# Exploring a nanobody interface with a SnoaL-like domain protein

The target is a SnoaL-like domain protein from Meiothermus.

Target sequence: MPTHTELFQKYLHHYAQKDLEAIAAMLAEEVHLRDWNISVRGKAEALRETARNFAEADSLEIRVLELYESANAVAAEVHIIVNDTIELYGVDVVAFDAQGQITAIRSYKGRGD

Starting nanobody, numbered sequentially along the chain: QVQLVESGGGSVQAGGSLRLSCAASGNTSKIHAMGWFRQGPGKEREGVASITSRTGRTYYTDSVKGRFTISQDNAKNTIYLQMNSLKPEDTAMYFCAGMRSMFGDNLDPDDYDYWGRGTQVTVSS

Backbone model:
């Protein structure tokens, strides 16, 4: 049984590869996806927003700086680079159900350092 | 460098319409999104509408939904704001702005990097 940390890192890997089908396999049907621009519920809506993010980027690199695991979720400090120049320092939180499917993805952006 | 030039402002009676244009020039390939912001008398600048250049995704503040439409012509590096059913509370200086980062909040003026000088819109009762 993979740990929540292993599942979180798998999710980030698929995201960096823009692998929408692999991400879809990880999402619960009632997943909540929120960031500072959007808050959507449901797998179809979450995948639509993920695909929009992929379309905005030529390349994605995601670095985990620190990672924190709880019973039902993983939070990580992340450094994301898009198109080799646009950077984000932020926190991603991913919650899981008892079957290991993702029930929430919550992203928070930082000040830029 | 990027320069933004607004046009189309003016005076109109309540219920009327105006169409704003904003032409971008210079190194526009770095612009992720363009948007319209407004500042009324004694108020802080607020987001009105924005559109992402690559995918055309739009964002609107609640008070303009159903009345205002943002659009773009990427061949001309120009965005437009069609303002219908104008109300006196829409009276403001309207600014065009450009944002480089896809990680910005699309309606937050603090996340925008390039700004035009503004065009006045006045709606009389």
């Amino acid at each position: 049984m993979p740990t929540h940390t292993e599942l979180f890192q798998k999710y980030l890997h698929h995201y960096a590869q823009k692998d929408l089908e692999a991400i879809a396999a990880m999402l619960a049907e009632e997943v909540h996806l929120r960031d500072w621009n959007i808050s959507v519920r449901g797998k179809a809506e979450a995948l639509r927003e993920t695909a929009r993010n992929f379309a905005e980027a030529d390349s994605l690199e995601i670095r985990v700086l620190e990672l924190y695991e709880s019973a039902n979720a993983v939070a990580a400090e992340v450094h994301i680079i898009v198109n080799d120049t646009i950077e984000l320092y932020g926190v991603d939180v991913v919650a899981f159900d008892a079957q290991g499917q993702i029930t929430a993805i919550r992203s928070y952006k930082g000040r830029g350092d | 460098q990027v320069q933004l030039v607004e046009s189309g402002g003016g005076s109109v009676q309540a219920g009327g319409s105006l169409r704003l244009s904003c032409a971008a020039s210079g190194n526009t390939s770095k612009i992720h999104a363009m948007g319209w912001f407004r500042q009324g008398p004694g108020k802080e600048r607020e987001g009105v509408a924005s559109i992402t250049s690559r995918t055309g995704r739009t964002y609107y503040t609640d008070s303009v939904k159903g009345r205002f439409t943002i659009s773009q012509d990427n061949a001309k590096n120009t965005i437009y704001l069609q303002m219908n059913s104008l109300k006196p509370e829409d009276t403001a200086m309207y600014f065009c702005a450009g944002m480089r980062s896809m990680f910005g909040d699309n309606l937050d003026p603090d996340d925008y990097d390039y700004w035009g000088r503004g065009t006045q819109v006045t709606v009389s009762s």

All structures and binding changes here are computed predictions, not laboratory measurements.

## CDR2, CDR3 and the target's Glu56 and Asn37

The first design makes two replacements in the binder, R54E and N106H. In CDR2, Arg54 rests on target Glu56, hydrogen-bonds to the backbone of target Ala55 and Glu56, and forms a salt bridge with target Asp58. In CDR3, Asn106 hydrogen-bonds to target Asn37 through both backbone and side chain. Would the pair strengthen the modelled grip?

No, predicted binding stays roughly where it was. Glu54 only grazes the target, and His106 keeps just the backbone bond, suggesting that the lost contacts are dispensable. The starting design remains the template, the best design so far and the one that receives further replacements.

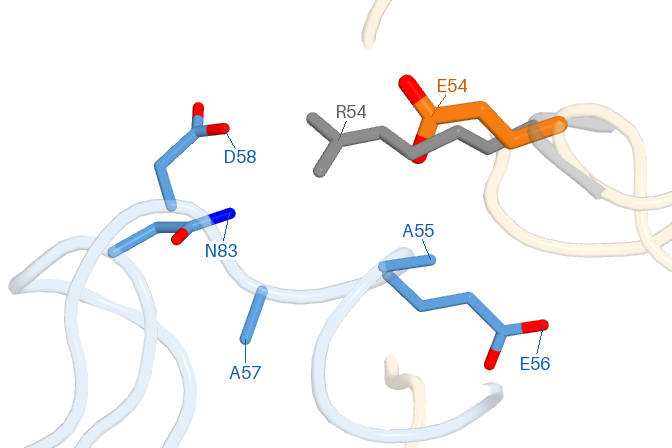
R54E beside target Ala55, Glu56 and Asp58, with the old side chain gray, the new one orange and target residues blue. Only one of the repeated predictions is pictured each time, with dashes for its possible hydrogen bonds; the discussion ignores those that don't recur across predictions.

The binder's Thr52, also in CDR2, hydrogen-bonds to target Glu56. Which label fits the prediction for T52S: beneficial, detrimental or neutral?

Neutral, so the template stands. Ser52 makes the same bond, presumably because serine keeps threonine's hydroxyl and gives up only a methyl group.

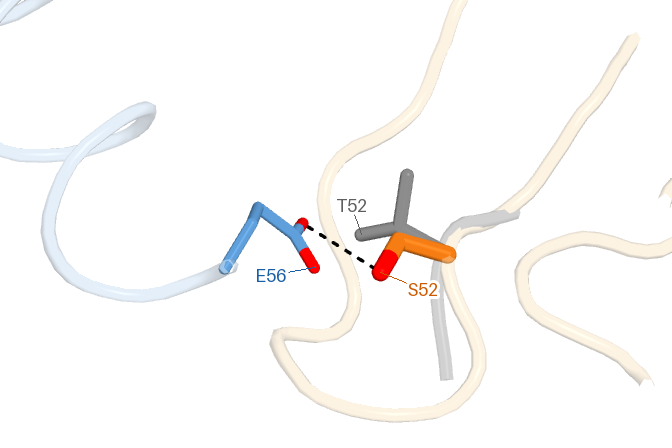
T52S beside target Glu56.

T52F and R54M together replace that hydroxyl and the arginine paired with target Asp58. If adopted, would they be worth keeping?

No, predicted binding declines sharply, and they are dropped. The binder cannot be placed reliably, so there are no new contacts to read. A plausible cause is that two nonpolar side chains suit this acidic patch poorly, though their effects cannot be separated.

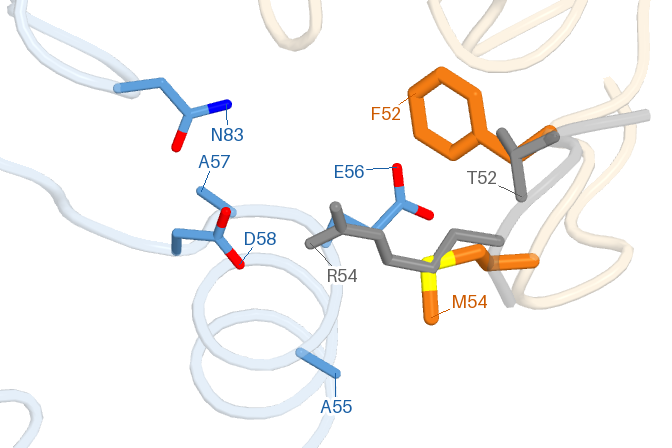
T52F and R54M near target Ala55, Glu56 and Asp58.

T52I again replaces the threonine bonded to target Glu56, while D105Y changes a CDR3 aspartate that only brushes target Trp36, Asn37 and Lys109. Is predicted binding tighter or looser?

Looser, and the template is unchanged. The binder's placement is again uncertain. Isoleucine is branched like threonine but has no hydroxyl to offer Glu56, which may matter, as may the bulk of the tyrosine.

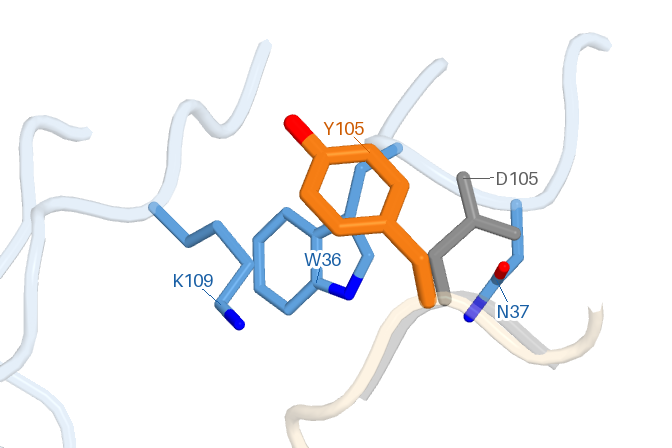
D105Y near target Trp36, Asn37 and Lys109.

R54K changes the kind of positive side chain facing target Glu56 and Asp58, and D105N removes the charge from the aspartate skirting target Trp36. Would they strengthen the binder's computed hold?

Yes, they strengthen predicted binding, and this design becomes the template. Lys54 loses arginine's bonds to the target backbone but keeps the packing and the salt bridge. Asn105 gains a hydrogen bond to the backbone of Trp36. Unlike a carboxylate, an amide can donate such a bond, which may help, but neither replacement can be credited alone.

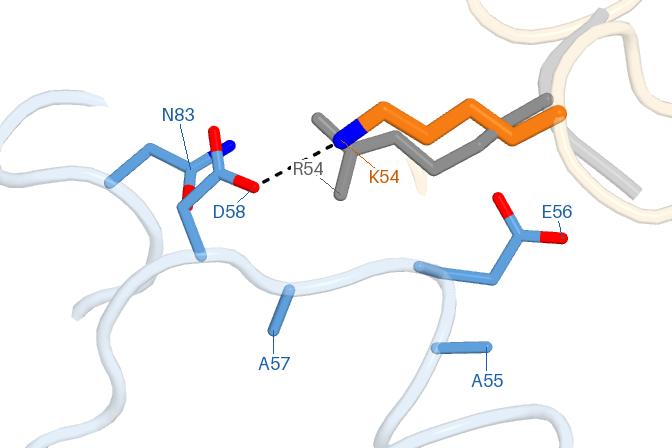
R54K beside target Ala55, Glu56 and Asp58.

The binder's Lys54 now lies against target Glu56 and pairs with target Asp58. Would you call K54G beneficial, detrimental or neutral?

Detrimental in the prediction, so lysine stays. Gly54 hardly reaches Glu56, and the binder's Thr52 loses its hydrogen bond to that residue. The design containing Glu54 tolerated losing the salt bridge, so a likelier explanation is that glycine loosens the loop and unsettles Thr52.

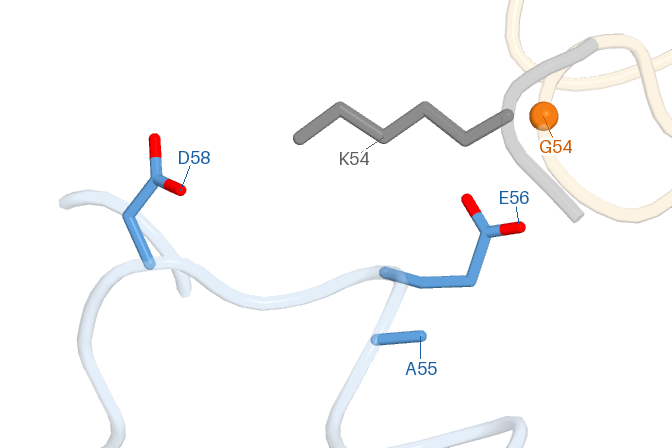
K54G near target Ala55, Glu56 and Asp58.

The binder's Thr55 touches and hydrogen-bonds to target Glu56, and its Asn106 does the same with target Asn37. Would T55V and N106M be worth keeping together?

Yes, predicted binding improves, and both enter the template. Val55 sits against target Ala55 and Glu56, while Met106 retains the backbone bond and packing with Asn37. Elsewhere, the binder's Met102 reaches target Ile86, and its His32 loses a hydrogen bond to Glu56. Nonpolar contact seems sufficient at both replaced positions, although either could account for the gain.

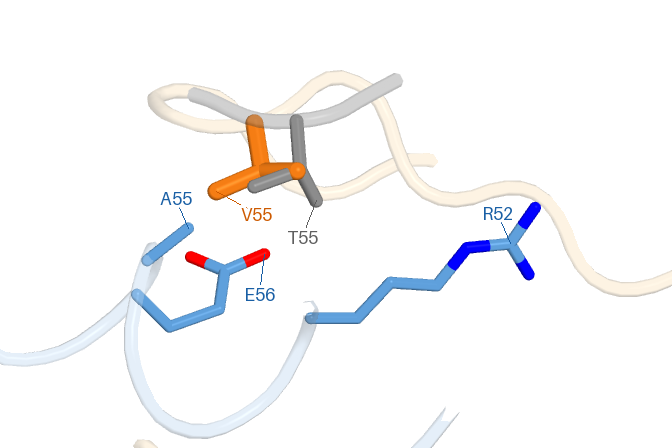
T55V beside target Arg52, Ala55 and Glu56.

N105W puts a large aromatic ring in place of the amide bonded to the backbone of target Trp36. Should we expect tighter or looser binding?

Looser, by the prediction, and the template keeps asparagine. Trp105 leans on Trp36 without the hydrogen bond. The binder's Arg57 and Phe103 gain bonds elsewhere, but these apparently do not compensate. The position may prefer a small polar side chain.

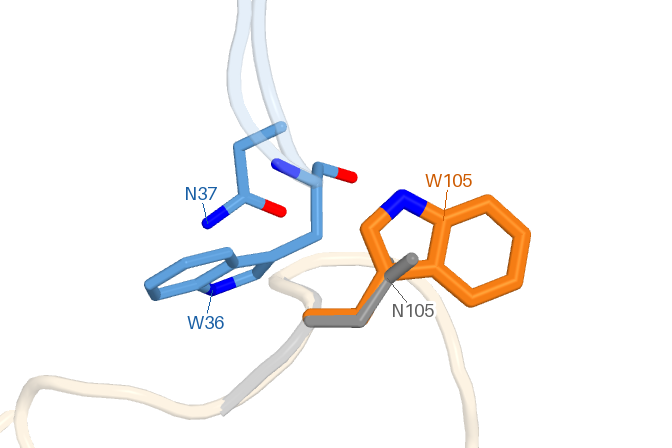
N105W beside target Trp36 and Asn37.

## CDR1 and CDR2 around target Glu56

In CDR1, His32 now makes only glancing contact with target Glu56. Would H32K strengthen the modelled grip?

Yes, predicted binding is stronger, and Lys32 is carried forward. The lysine has no steady contact with the target, so direct interactions do not explain the result. In CDR3, Ser101 and the backbone of Met102 gain hydrogen bonds to target Glu87, while Met102 and Phe103 lose some packing. Lysine might act by shifting that loop, or by adding positive charge near an acidic surface.

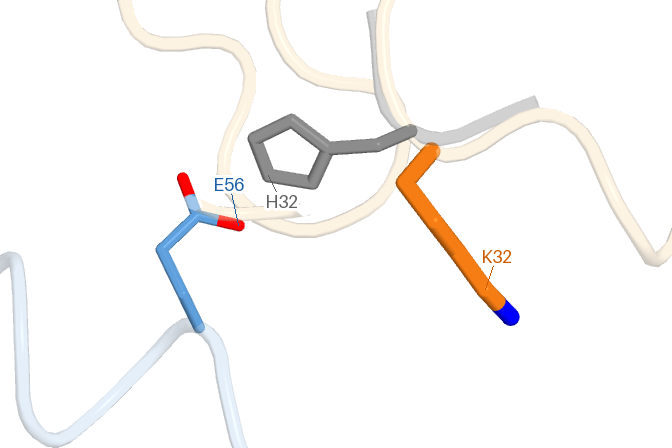
H32K shown with target Glu56.

In this template, the binder's Thr52 both touches target Glu56 and hydrogen-bonds to it. Is T52S beneficial, detrimental or neutral in this setting?

The predicted effect is neutral, and threonine stays. Ser52 keeps the bond but not the packing, and the binder's Ser101 no longer packs against target Glu87. The methyl group appears to contribute little.

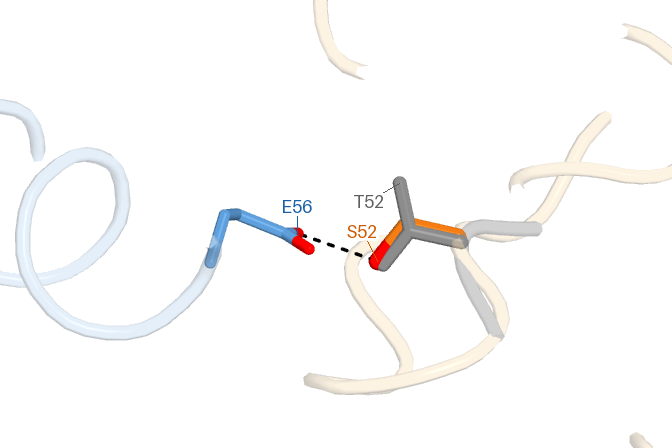
T52S with target Glu56.

T52N exchanges the hydroxyl bonded to target Glu56 for a longer polar group, an amide. Would it be worth adopting?

No, computed binding declines steeply, and the template holds. Asn52 touches Glu56 without hydrogen-bonding to it. The binder's Ser101 and Met102 also lose their bonds to target Glu87, although CDR3 regains some packing. Polarity alone seems insufficient, perhaps because the donor must sit where a short hydroxyl side chain puts it.

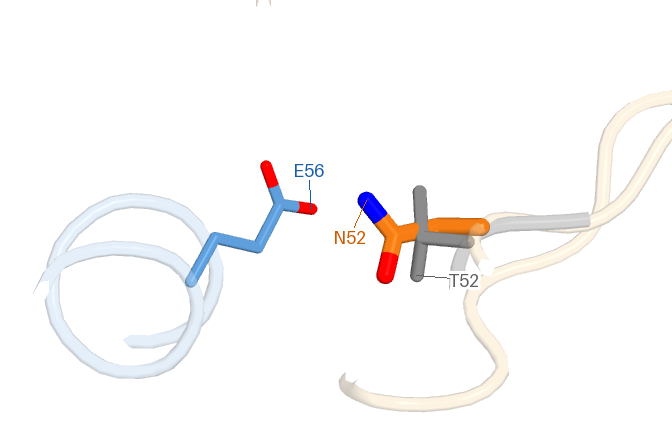
T52N beside target Glu56.

T52Y swaps the same threonine, bonded to target Glu56, for a residue carrying its hydroxyl on a ring. Tighter or looser in the prediction?

Much looser, so Thr52 remains. Tyr52 lies against Glu56 with no hydrogen bond, probably because its hydroxyl is too far from the backbone. The binder's Lys54 and Val55 pick up hydrogen bonds, but its Phe103 loses contact with target Asn53 and Glu56, suggesting that the ring also disturbs CDR3.

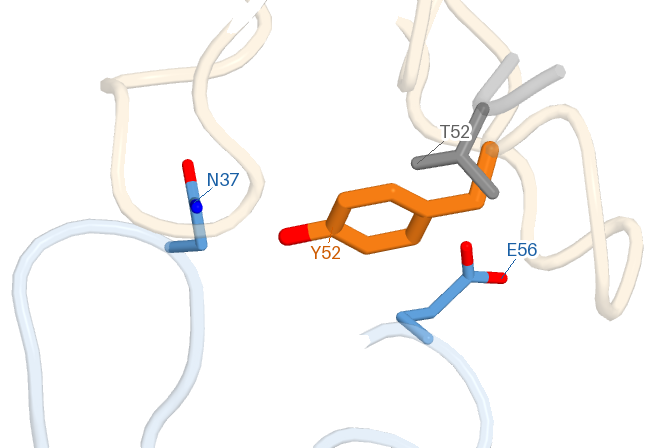
T52Y near target Asn37 and Glu56.

## Packing around target Ala55, Trp36, Asn37 and Ile86

The binder's Val55 rests on target Ala55 and Glu56, and its Asn105 now simply lies against target Trp36. Would V55L with N105D strengthen the modelled grip?

No, predicted binding hardly moves, and neither is kept. Leu55 and Asp105 make the same contacts as their predecessors, while the binder's Lys54 gains a bond to the backbone of target Ala55. Unless opposing effects cancel, position 55 seems to accept a larger nonpolar group, and position 105 either small polar residue.

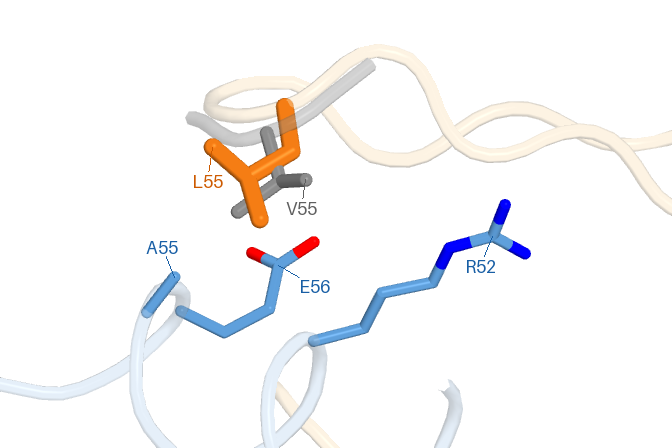
V55L beside target Arg52, Ala55 and Glu56.

At the end of CDR2, Tyr59 packs against target Asn37. Which label suits Y59D: beneficial, detrimental or neutral?

Strongly detrimental to predicted binding, so tyrosine stays. Asp59 scarcely reaches Asn37, the binder's Arg57 stops packing against target Arg52, and CDR3 contacts rearrange. The short carboxylate probably cannot replace the ring's broad surface, and its charge may be unwelcome near this largely acidic site.

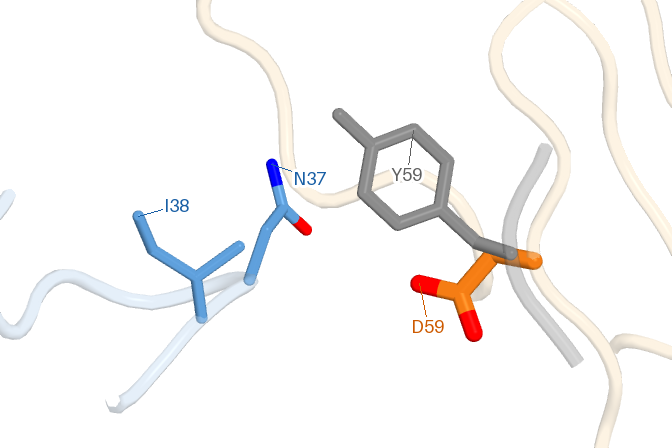
Y59D near target Asn37 and Ile38.

In CDR3, Ser101 touches and hydrogen-bonds to Glu87 on a target strand. If S101N were adopted, would it be worth keeping?

Yes, predicted binding improves, making this design the template. Asn101 and its neighbor Met102 settle against target Ile86, and the binder's Phe103 trades target Leu60 for Leu88. The hydrogen bonds from positions 101 and 102 to Glu87 disappear, so packing along the strand's nonpolar side chains may be worth more than those bonds.

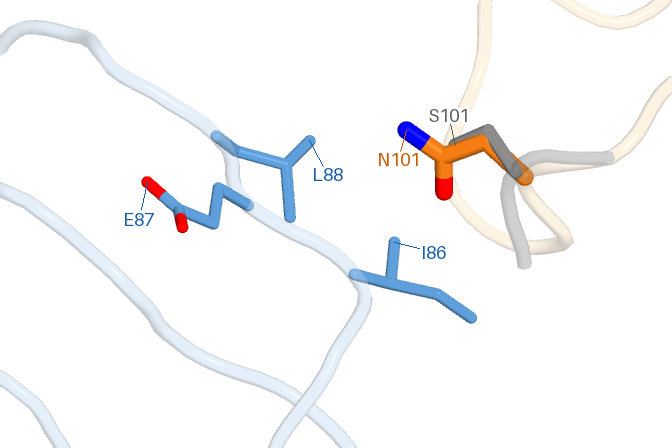
S101N beside target Ile86, Glu87 and Leu88.

V55Q puts a polar side chain in place of the valine against target Ala55 and Glu56, while N105L puts a nonpolar one in place of the asparagine against target Trp36. Is computed binding tighter or looser?

Far looser, and both are discarded. Gln55 keeps its packing and adds a bond to the backbone of Ala55, and Leu105 touches target Trp36 and Lys109. These added contacts do not explain the decline. Losing a small polar residue at 105 may contribute, but the glutamine could also be responsible.

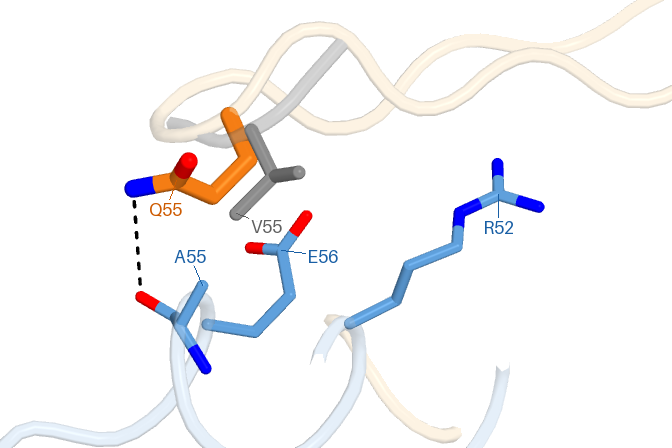
V55Q beside target Arg52, Ala55 and Glu56.

N105M alone exchanges the asparagine against target Trp36 for a flexible nonpolar chain. Would it strengthen the modelled grip?

No, it weakens the predicted grip, and asparagine stays. Met105 still touches Trp36, while the binder's Phe103 shifts from target Leu88 back to Leu60. As with tryptophan, a larger nonpolar residue seems to suit this part of the loop less well.

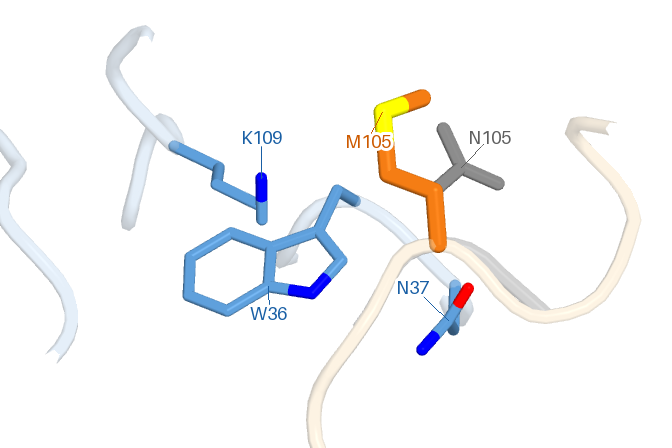
N105M near target Trp36, Asn37 and Lys109.

## The whole interface

The best design carries H32K, R54K, T55V, S101N, D105N and N106M. It is predicted to bind far better than the starting nanobody, and its interface is modelled with confidence.

Final sequence: QVQLVESGGGSVQAGGSLRLSCAASGNTSKIKAMGWFRQGPGKEREGVASITSKVGRTYYTDSVKGRFTISQDNAKNTIYLQMNSLKPEDTAMYFCAGMRNMFGNMLDPDDYDYWGRGTQVTVSS

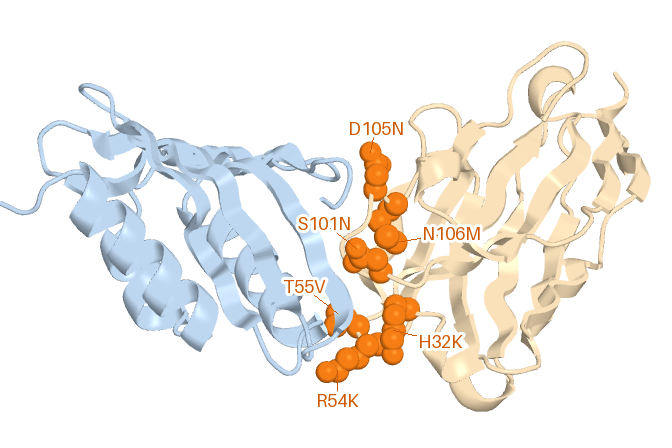
The final complex, with the target pale blue, the binder pale orange and side chains that differ from the start as orange spheres.

In CDR2, the predictions favor a short hydroxyl side chain at 52, threonine or serine, to bond with target Glu56. They favor lysine at 54, beside target Asp58, and valine or leucine at 55, against target Ala55 and Glu56, though those choices come from paired replacements. The binder's Tyr59 is best kept against target Asn37. In CDR1, lysine at 32 appears to help indirectly.

In CDR3, the favored arrangement puts Asn101 and Met102 against target Ile86, and Phe103 among target Asn53, Glu56, Ala57, Val82 and Leu88. The backbone of binder residues 103, 104 and 106 bonds to the target's Trp36 and Asn37 loop, with a small polar residue preferred at 105. Salt bridges join binder Arg57 to target Glu49 and binder Asp111 to target Lys109, though these positions, like 102 to 104, are untested by replacement.

The predictions argue against bulky or hydroxyl-free side chains at binder position 52, glycine at 54, aspartate at 59 and large nonpolar residues at 105. They also caution against judging a design by its added contacts, which can accompany weaker computed binding.